User: What chemical problem does the Schlafen AlbA-2 domain-containing protein from Pseudomonas pose for this 73-residue minibinder?

Target: MNDTILELDALGPLAEGVRLECKLAQGRHGQGQLPRDFWPTYSAFANTQGGVVLLGVREHDGRFSVAGIPEPERLLRELLDGLENPARVSVNLLGEDDLQLVRIDGKTLLRVRIPEAPAALKPVYLNGDVLNNTYRRVDSSDMRLTPDEVRTWLAATTTH

Starting binder: GEDTVEVIFRESDDDSESVLVIRRRRNGNDDDTEVFIFEGVSKPLAILFLDIFAEAGIISSETAEEAIRRLRR

The predicted pose of the binder on its target:
Amino acid sequence: MNDTILELDALGPLAEGVRLECKLAQGRHGQGQLPRDFWPTYSAFANTQGGVVLLGVREHDGRFSVAGIPEPERLLRELLDGLENPARVSVNLLGEDDLQLVRIDGKTLLRVRIPEAPAALKPVYLNGDVLNNTYRRVDSSDMRLTPDEVRTWLAATTTH
Amino acid sequence: GEDTVEVIFRESDDDSESVLVIRRRRNGNDDDTEVFIFEGVSKPLAILFLDIFAEAGIISSETAEEAIRRLRR
């Protein structure tokens, strides 16, 4: 029953945006499944400043709890298959060091580091549809760009 | 204003009752206070979350390193 209480002043600058998303990955039958909103987050982080997705963690109103991933190797394979499929994502930005299975306290999580895409590869879009499936990160939200916003972006990156 | 971060770890004999709390206040403004609560976390899990929060830019690397150092004692 020992409490450890740490009170620290801020050391160094704090980011204004939230570059973390926690997502459950249980699936309908408990078999593990990549959540549908993973891909919008991938696009959003890639198009903005990067970020981390932590799979197997429940988050609600700033409260976090670990649920774990039922079949983590199967989930990782599903993610890798999606990243390698040009019909799913416009570009795979992830190397081996960006994907980490974390086994802790009898549970497994998947930590996914999504880098900001190089400018030449932006916008990063989904399902072959840049006009309707491009996302940006705004504060803690993944915001879908309108087709007009995408057209403006594409015009700015393709001169003549 | 000043940014401040408070890290509280309350360890229980039963890990299911252990709690990590991260509170950050931006620009010296109480209205910009954010609280992150991690229920049922062991010390190893608390250390993982501190590391991830630093990587995500929610707390500084220096804050995370100091908090982790104190947890490992």

Reply: The site mixes exposed strand edges, hydrophobic side chains and charges of both signs, so a binder must cover nonpolar surface without leaving polar groups unpaired. All structures and outcomes here come from computed predictions of the interface, with no affinity measured. Each design is compared with the template, the best design so far.

User: What does E39R do in the binder's third strand?

Reply: The modelled interface deteriorates, so the starting binder remains the template. E39 forms a salt bridge with target R63, whereas arginine puts a like charge against it, a likely cause. The pose also shifts, and the binder's first strand loses contacts with target I5 and L6.

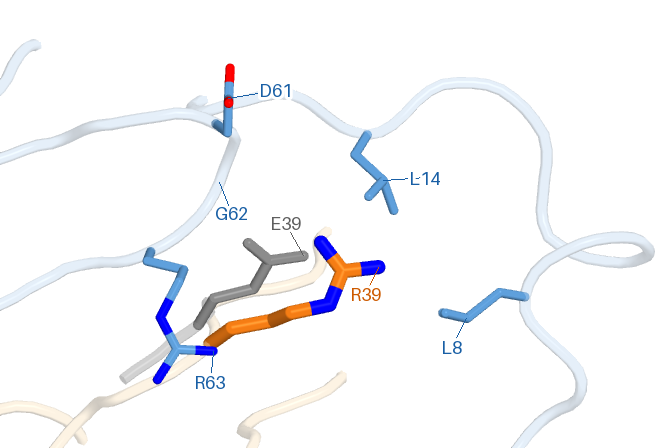
E39R near target L8, L14, D61, G62 and R63, with the old binder laid onto the new pose, the old side chain gray, the new orange and target residues blue. In every panel, a dashed line is a polar contact in that particular model; the text counts only contacts that most of the models share.

User: And T63V, in the second helix?

Reply: This improves the modelled interface and becomes the template. Both side chains rest against target L8. Replacing a hydroxyl with a methyl plausibly suits that nonpolar neighbour, though the contacts show no difference.

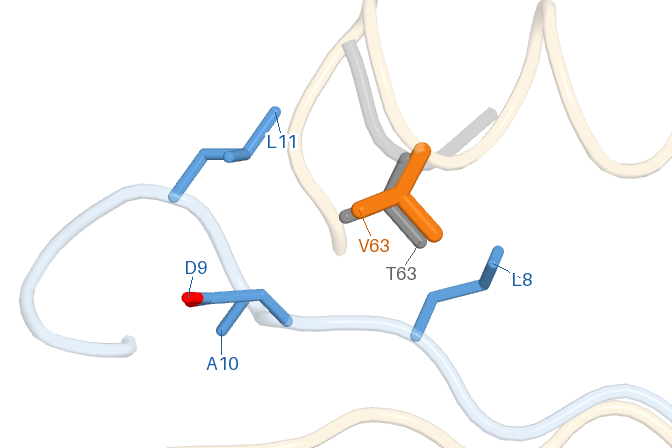
T63V beside target L8, D9, A10 and L11.

User: What about E6R/V7I/E11Q/I52V, in the first strand and first helix?

Reply: The modelled interface improves, and all four substitutions carry forward. Binder R6 makes salt bridges with target E7 and D9, acids that glutamate cannot complement. Binder Q11 gains a backbone hydrogen bond with target D3 and contact with I5. The strand pairing slides: binder position 7 switches from target L6 to L8, and position 5 from L8 to A10. In the helix, the smaller V52 keeps target L20 and R111 but loses L54. No substitution can be credited alone.

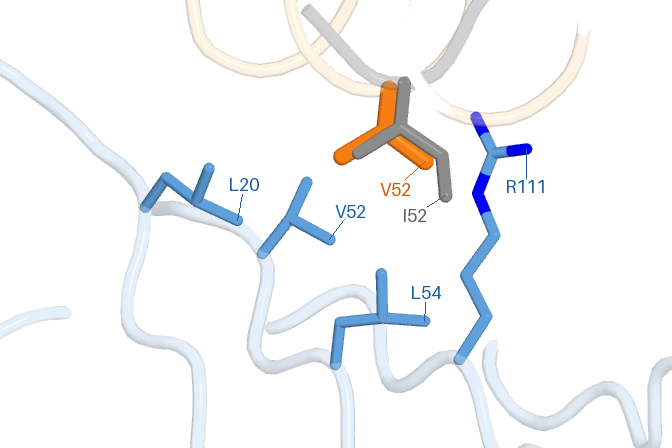
I52V among target L20, V52, L54 and R111.

User: How does V5I/I7V/D51S/V52I fare in those same elements?

Reply: It is set aside because the modelled interface deteriorates. Binder I5 keeps valine's contacts, while V7 retains its backbone pairing but leans on target L6 instead of L8. D51S reduces a salt bridge with target R111 to a hydrogen bond, and binder I52 trades target R111 for L54. A looser hold on R111 may contribute, but is not isolated.

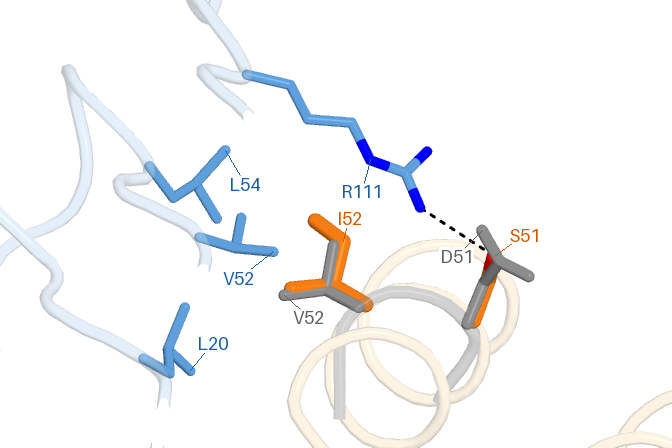
V52I and D51S with target L20, V52, L54 and R111.

User: What happens with I37V, in the third strand?

Reply: The modelled interface holds steady, and the template stays. Either residue touches target R63 and hydrogen-bonds to G62 and F64 through its backbone, so isoleucine's extra carbon appears dispensable.

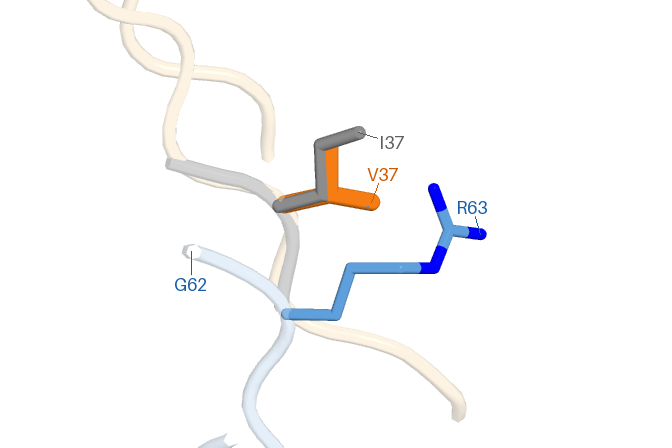
I37V beside target G62 and R63.

User: And R6A/F38H/S42N/L45F?

Reply: Here the modelled interface deteriorates sharply, and none is kept. Binder A6 touches target L8 but forfeits the salt bridges with E7 and D9. In the third strand, the more polar H38 loses target F64. Binder loop residue N42 preserves a hydrogen bond to target D105, while the bulkier F45, in the first helix, adds target F64 and S65 to V66 and I104. The pose shifts and binder D3 loses its hold on target G12 and L14. Lost charge pairing, lost aromatic contact and added bulk could each contribute.

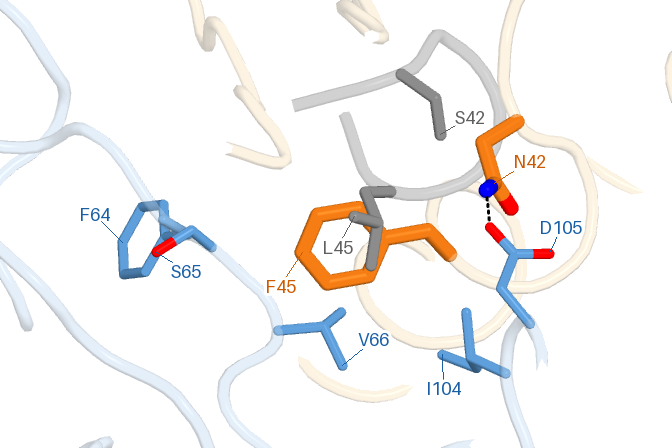
L45F and S42N with target F64, S65, V66, I104 and D105.

User: What does I8H do in the first strand?

Reply: It leaves the modelled interface about level and is not adopted. Isoleucine only grazes the target, while histidine meets target T4 and hydrogen-bonds to E7. These added contacts bring no evident benefit.

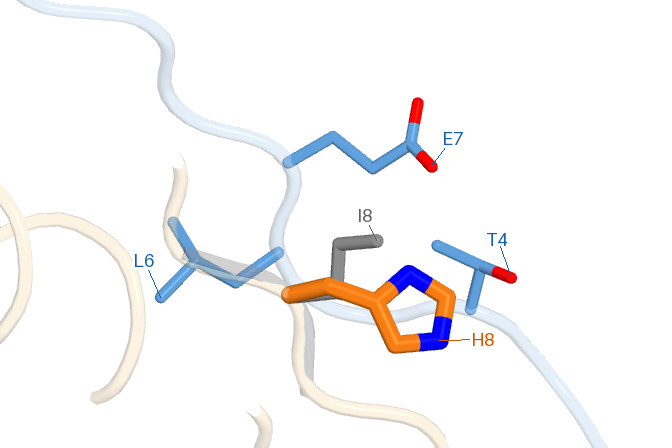
I8H near target T4, L6 and E7.

User: And S60T, in the loop between the helices?

Reply: The modelled interface is essentially unchanged, so S60 stays. Serine has no consistent partner and threonine merely brushes target P13, suggesting a peripheral position.

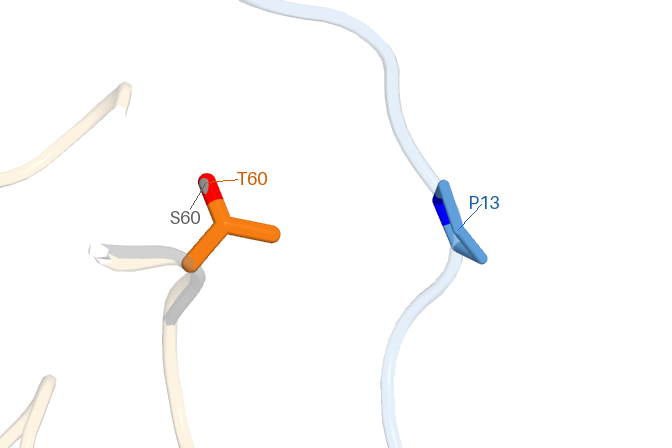
S60T near target P13.

User: How about R6K, in the first strand?

Reply: There is no clear change in the modelled interface, and the template keeps R6. Lysine preserves the salt bridges with target E7 and D9, so either positive side chain seems to serve.

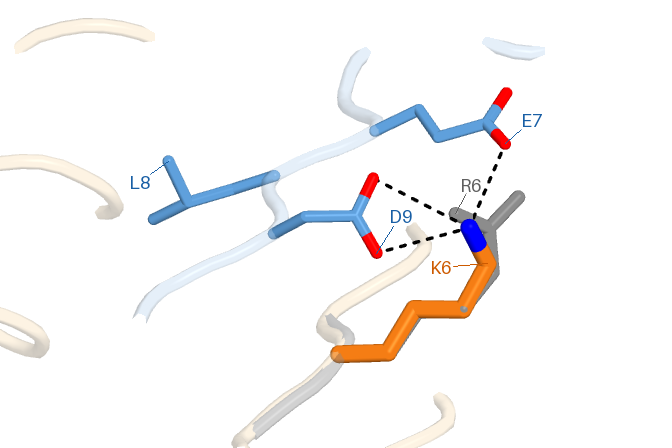
R6K beside target E7, L8 and D9.

User: What follows from L45K, in the first helix?

Reply: The modelled interface deteriorates, so leucine stays. Lysine still lies against target V66 and I104 and adds a salt bridge with D105. Placing a charge on that hydrophobic patch probably costs more than the pairing returns.

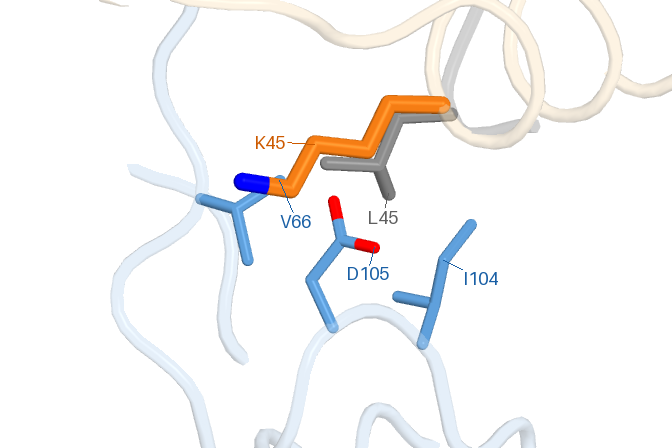
L45K with target V66, I104 and D105.

User: And S42R/F53Y/E55S/A56V, in and just before that helix?

Reply: A large deterioration of the modelled interface leaves the template as it is. Binder R42 gains a salt bridge with target D105, but Y53 loses target F64. E55S gives up salt bridges with target R111 and R113 and contacts with R19 and V52, leaving a hydrogen bond to R111. Binder V56 touches target V18 instead of R19 and L20, losing the backbone bond to R19. The helix end seems less well anchored, though the individual effects cannot be separated.

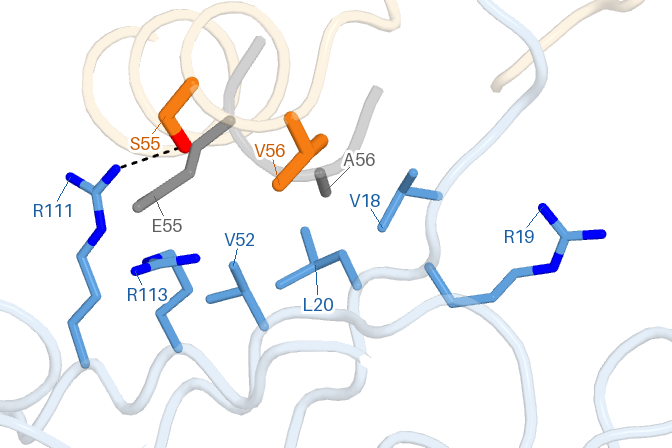
E55S and A56V with target V18, R19, L20, V52, R111 and R113.

User: What about R10S/L48F/D51E/F53A, in the first strand and first helix?

Reply: The modelled interface comes out about the same, and the template stands. Binder S10 largely lets go of target T4, E51 loses the salt bridge with target R111, and A53 no longer reaches target L20 or F64. Meanwhile, binder F48 extends leucine's coverage of target V102 and I104 to L54 and L109. That broader hydrophobic contact may offset the losses.

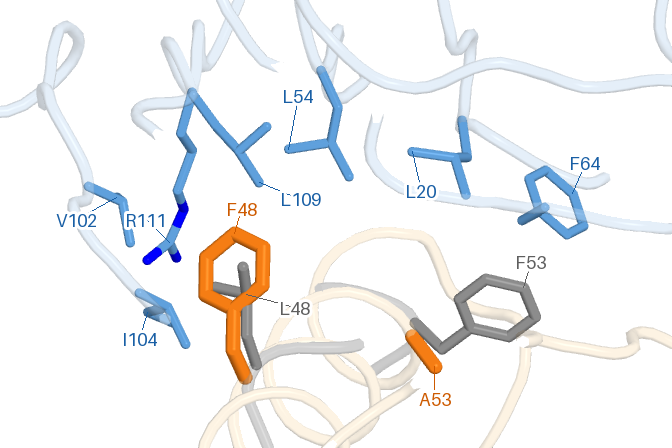
L48F and F53A with target L20, L54, F64, V102, I104, L109 and R111.

User: How does E34L fare in the third strand?

Reply: It makes little difference to the modelled interface and is not kept. Both side chains only skim target V18, apparently too lightly for hydrophobicity to count.

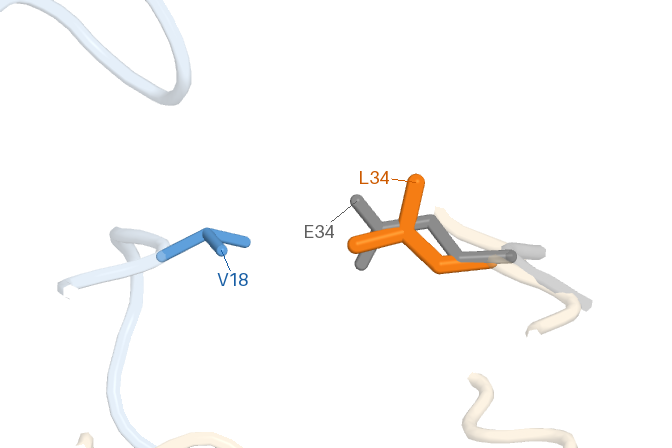
E34L near target V18.

User: And I8L, in the first strand?

Reply: The modelled interface stays level, so I8 remains. Like isoleucine, leucine hardly reaches target T4 and L6. Together with histidine, it suggests a tolerant position.

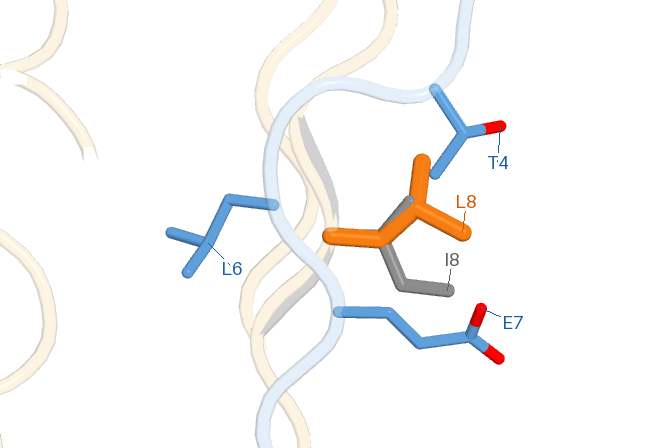
I8L near target T4, L6 and E7.

User: What does R10L do further along that strand?

Reply: The modelled interface neither improves nor deteriorates appreciably, and R10 stays. Leucine keeps the contact with target T4, so the charge appears unnecessary in this template.

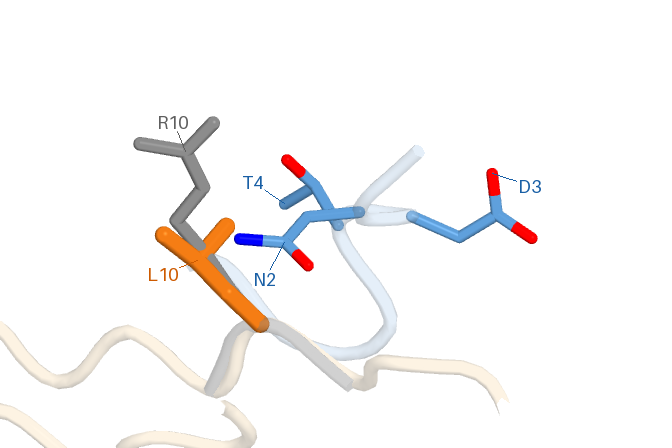
R10L beside target N2, D3 and T4.

User: And P44A, in the first helix?

Reply: With the modelled interface much the same, proline is retained. Either residue makes only glancing contact with target I104, which may explain the indifference.

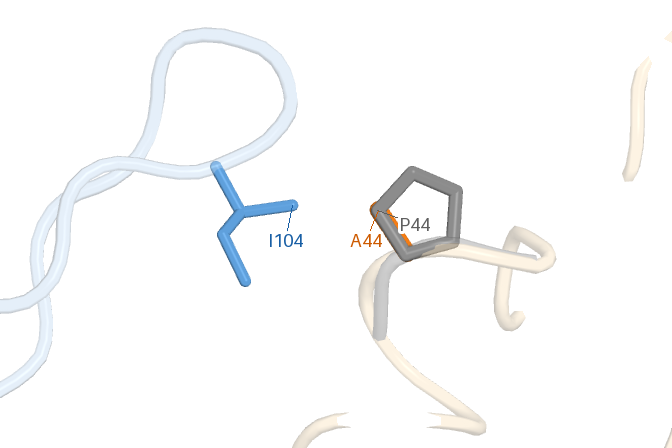
P44A near target I104.

User: Which design is best overall?

Reply: The template carrying E6R/V7I/E11Q/I52V/T63V, whose interface is confidently predicted and greatly improved over the start.

Final binder: GEDTVRIIFRQSDDDSESVLVIRRRRNGNDDDTEVFIFEGVSKPLAILFLDVFAEAGIISSEVAEEAIRRLRR

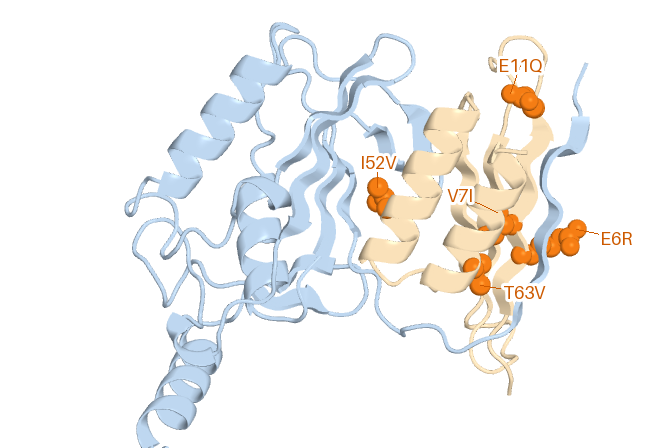
The final complex, with the target pale blue, the binder pale orange and side chains that differ from the start as orange spheres.

User: So what does this target want from a binder?

Reply: The predictions favor backbone pairing along two edges: binder positions 3 to 11 with the target's N-terminal stretch, and 37 and 39 with target G62 and F64. They favor complementary charge, with arginine or lysine at binder position 6 facing target E7 and D9, and glutamate at 39 facing target R63. Binder E55, facing target R111 and R113, probably helps too, although it and the charge at 6 are only altered alongside other substitutions.

For hydrophobic coverage, they favor binder L45 against target V66 and I104, and valine over threonine at 63. Binder F38, L48, F49, V52, F53 and the small A56 extend that surface, though F53 can be lost in a design that also carries F48. Binder positions 8, 10, 34, 37, 44 and 60 tolerate the substitutions tried. The predictions argue against arginine at 39, lysine at 45, and combinations that strip away both salt bridges and hydrophobic contacts without compensation.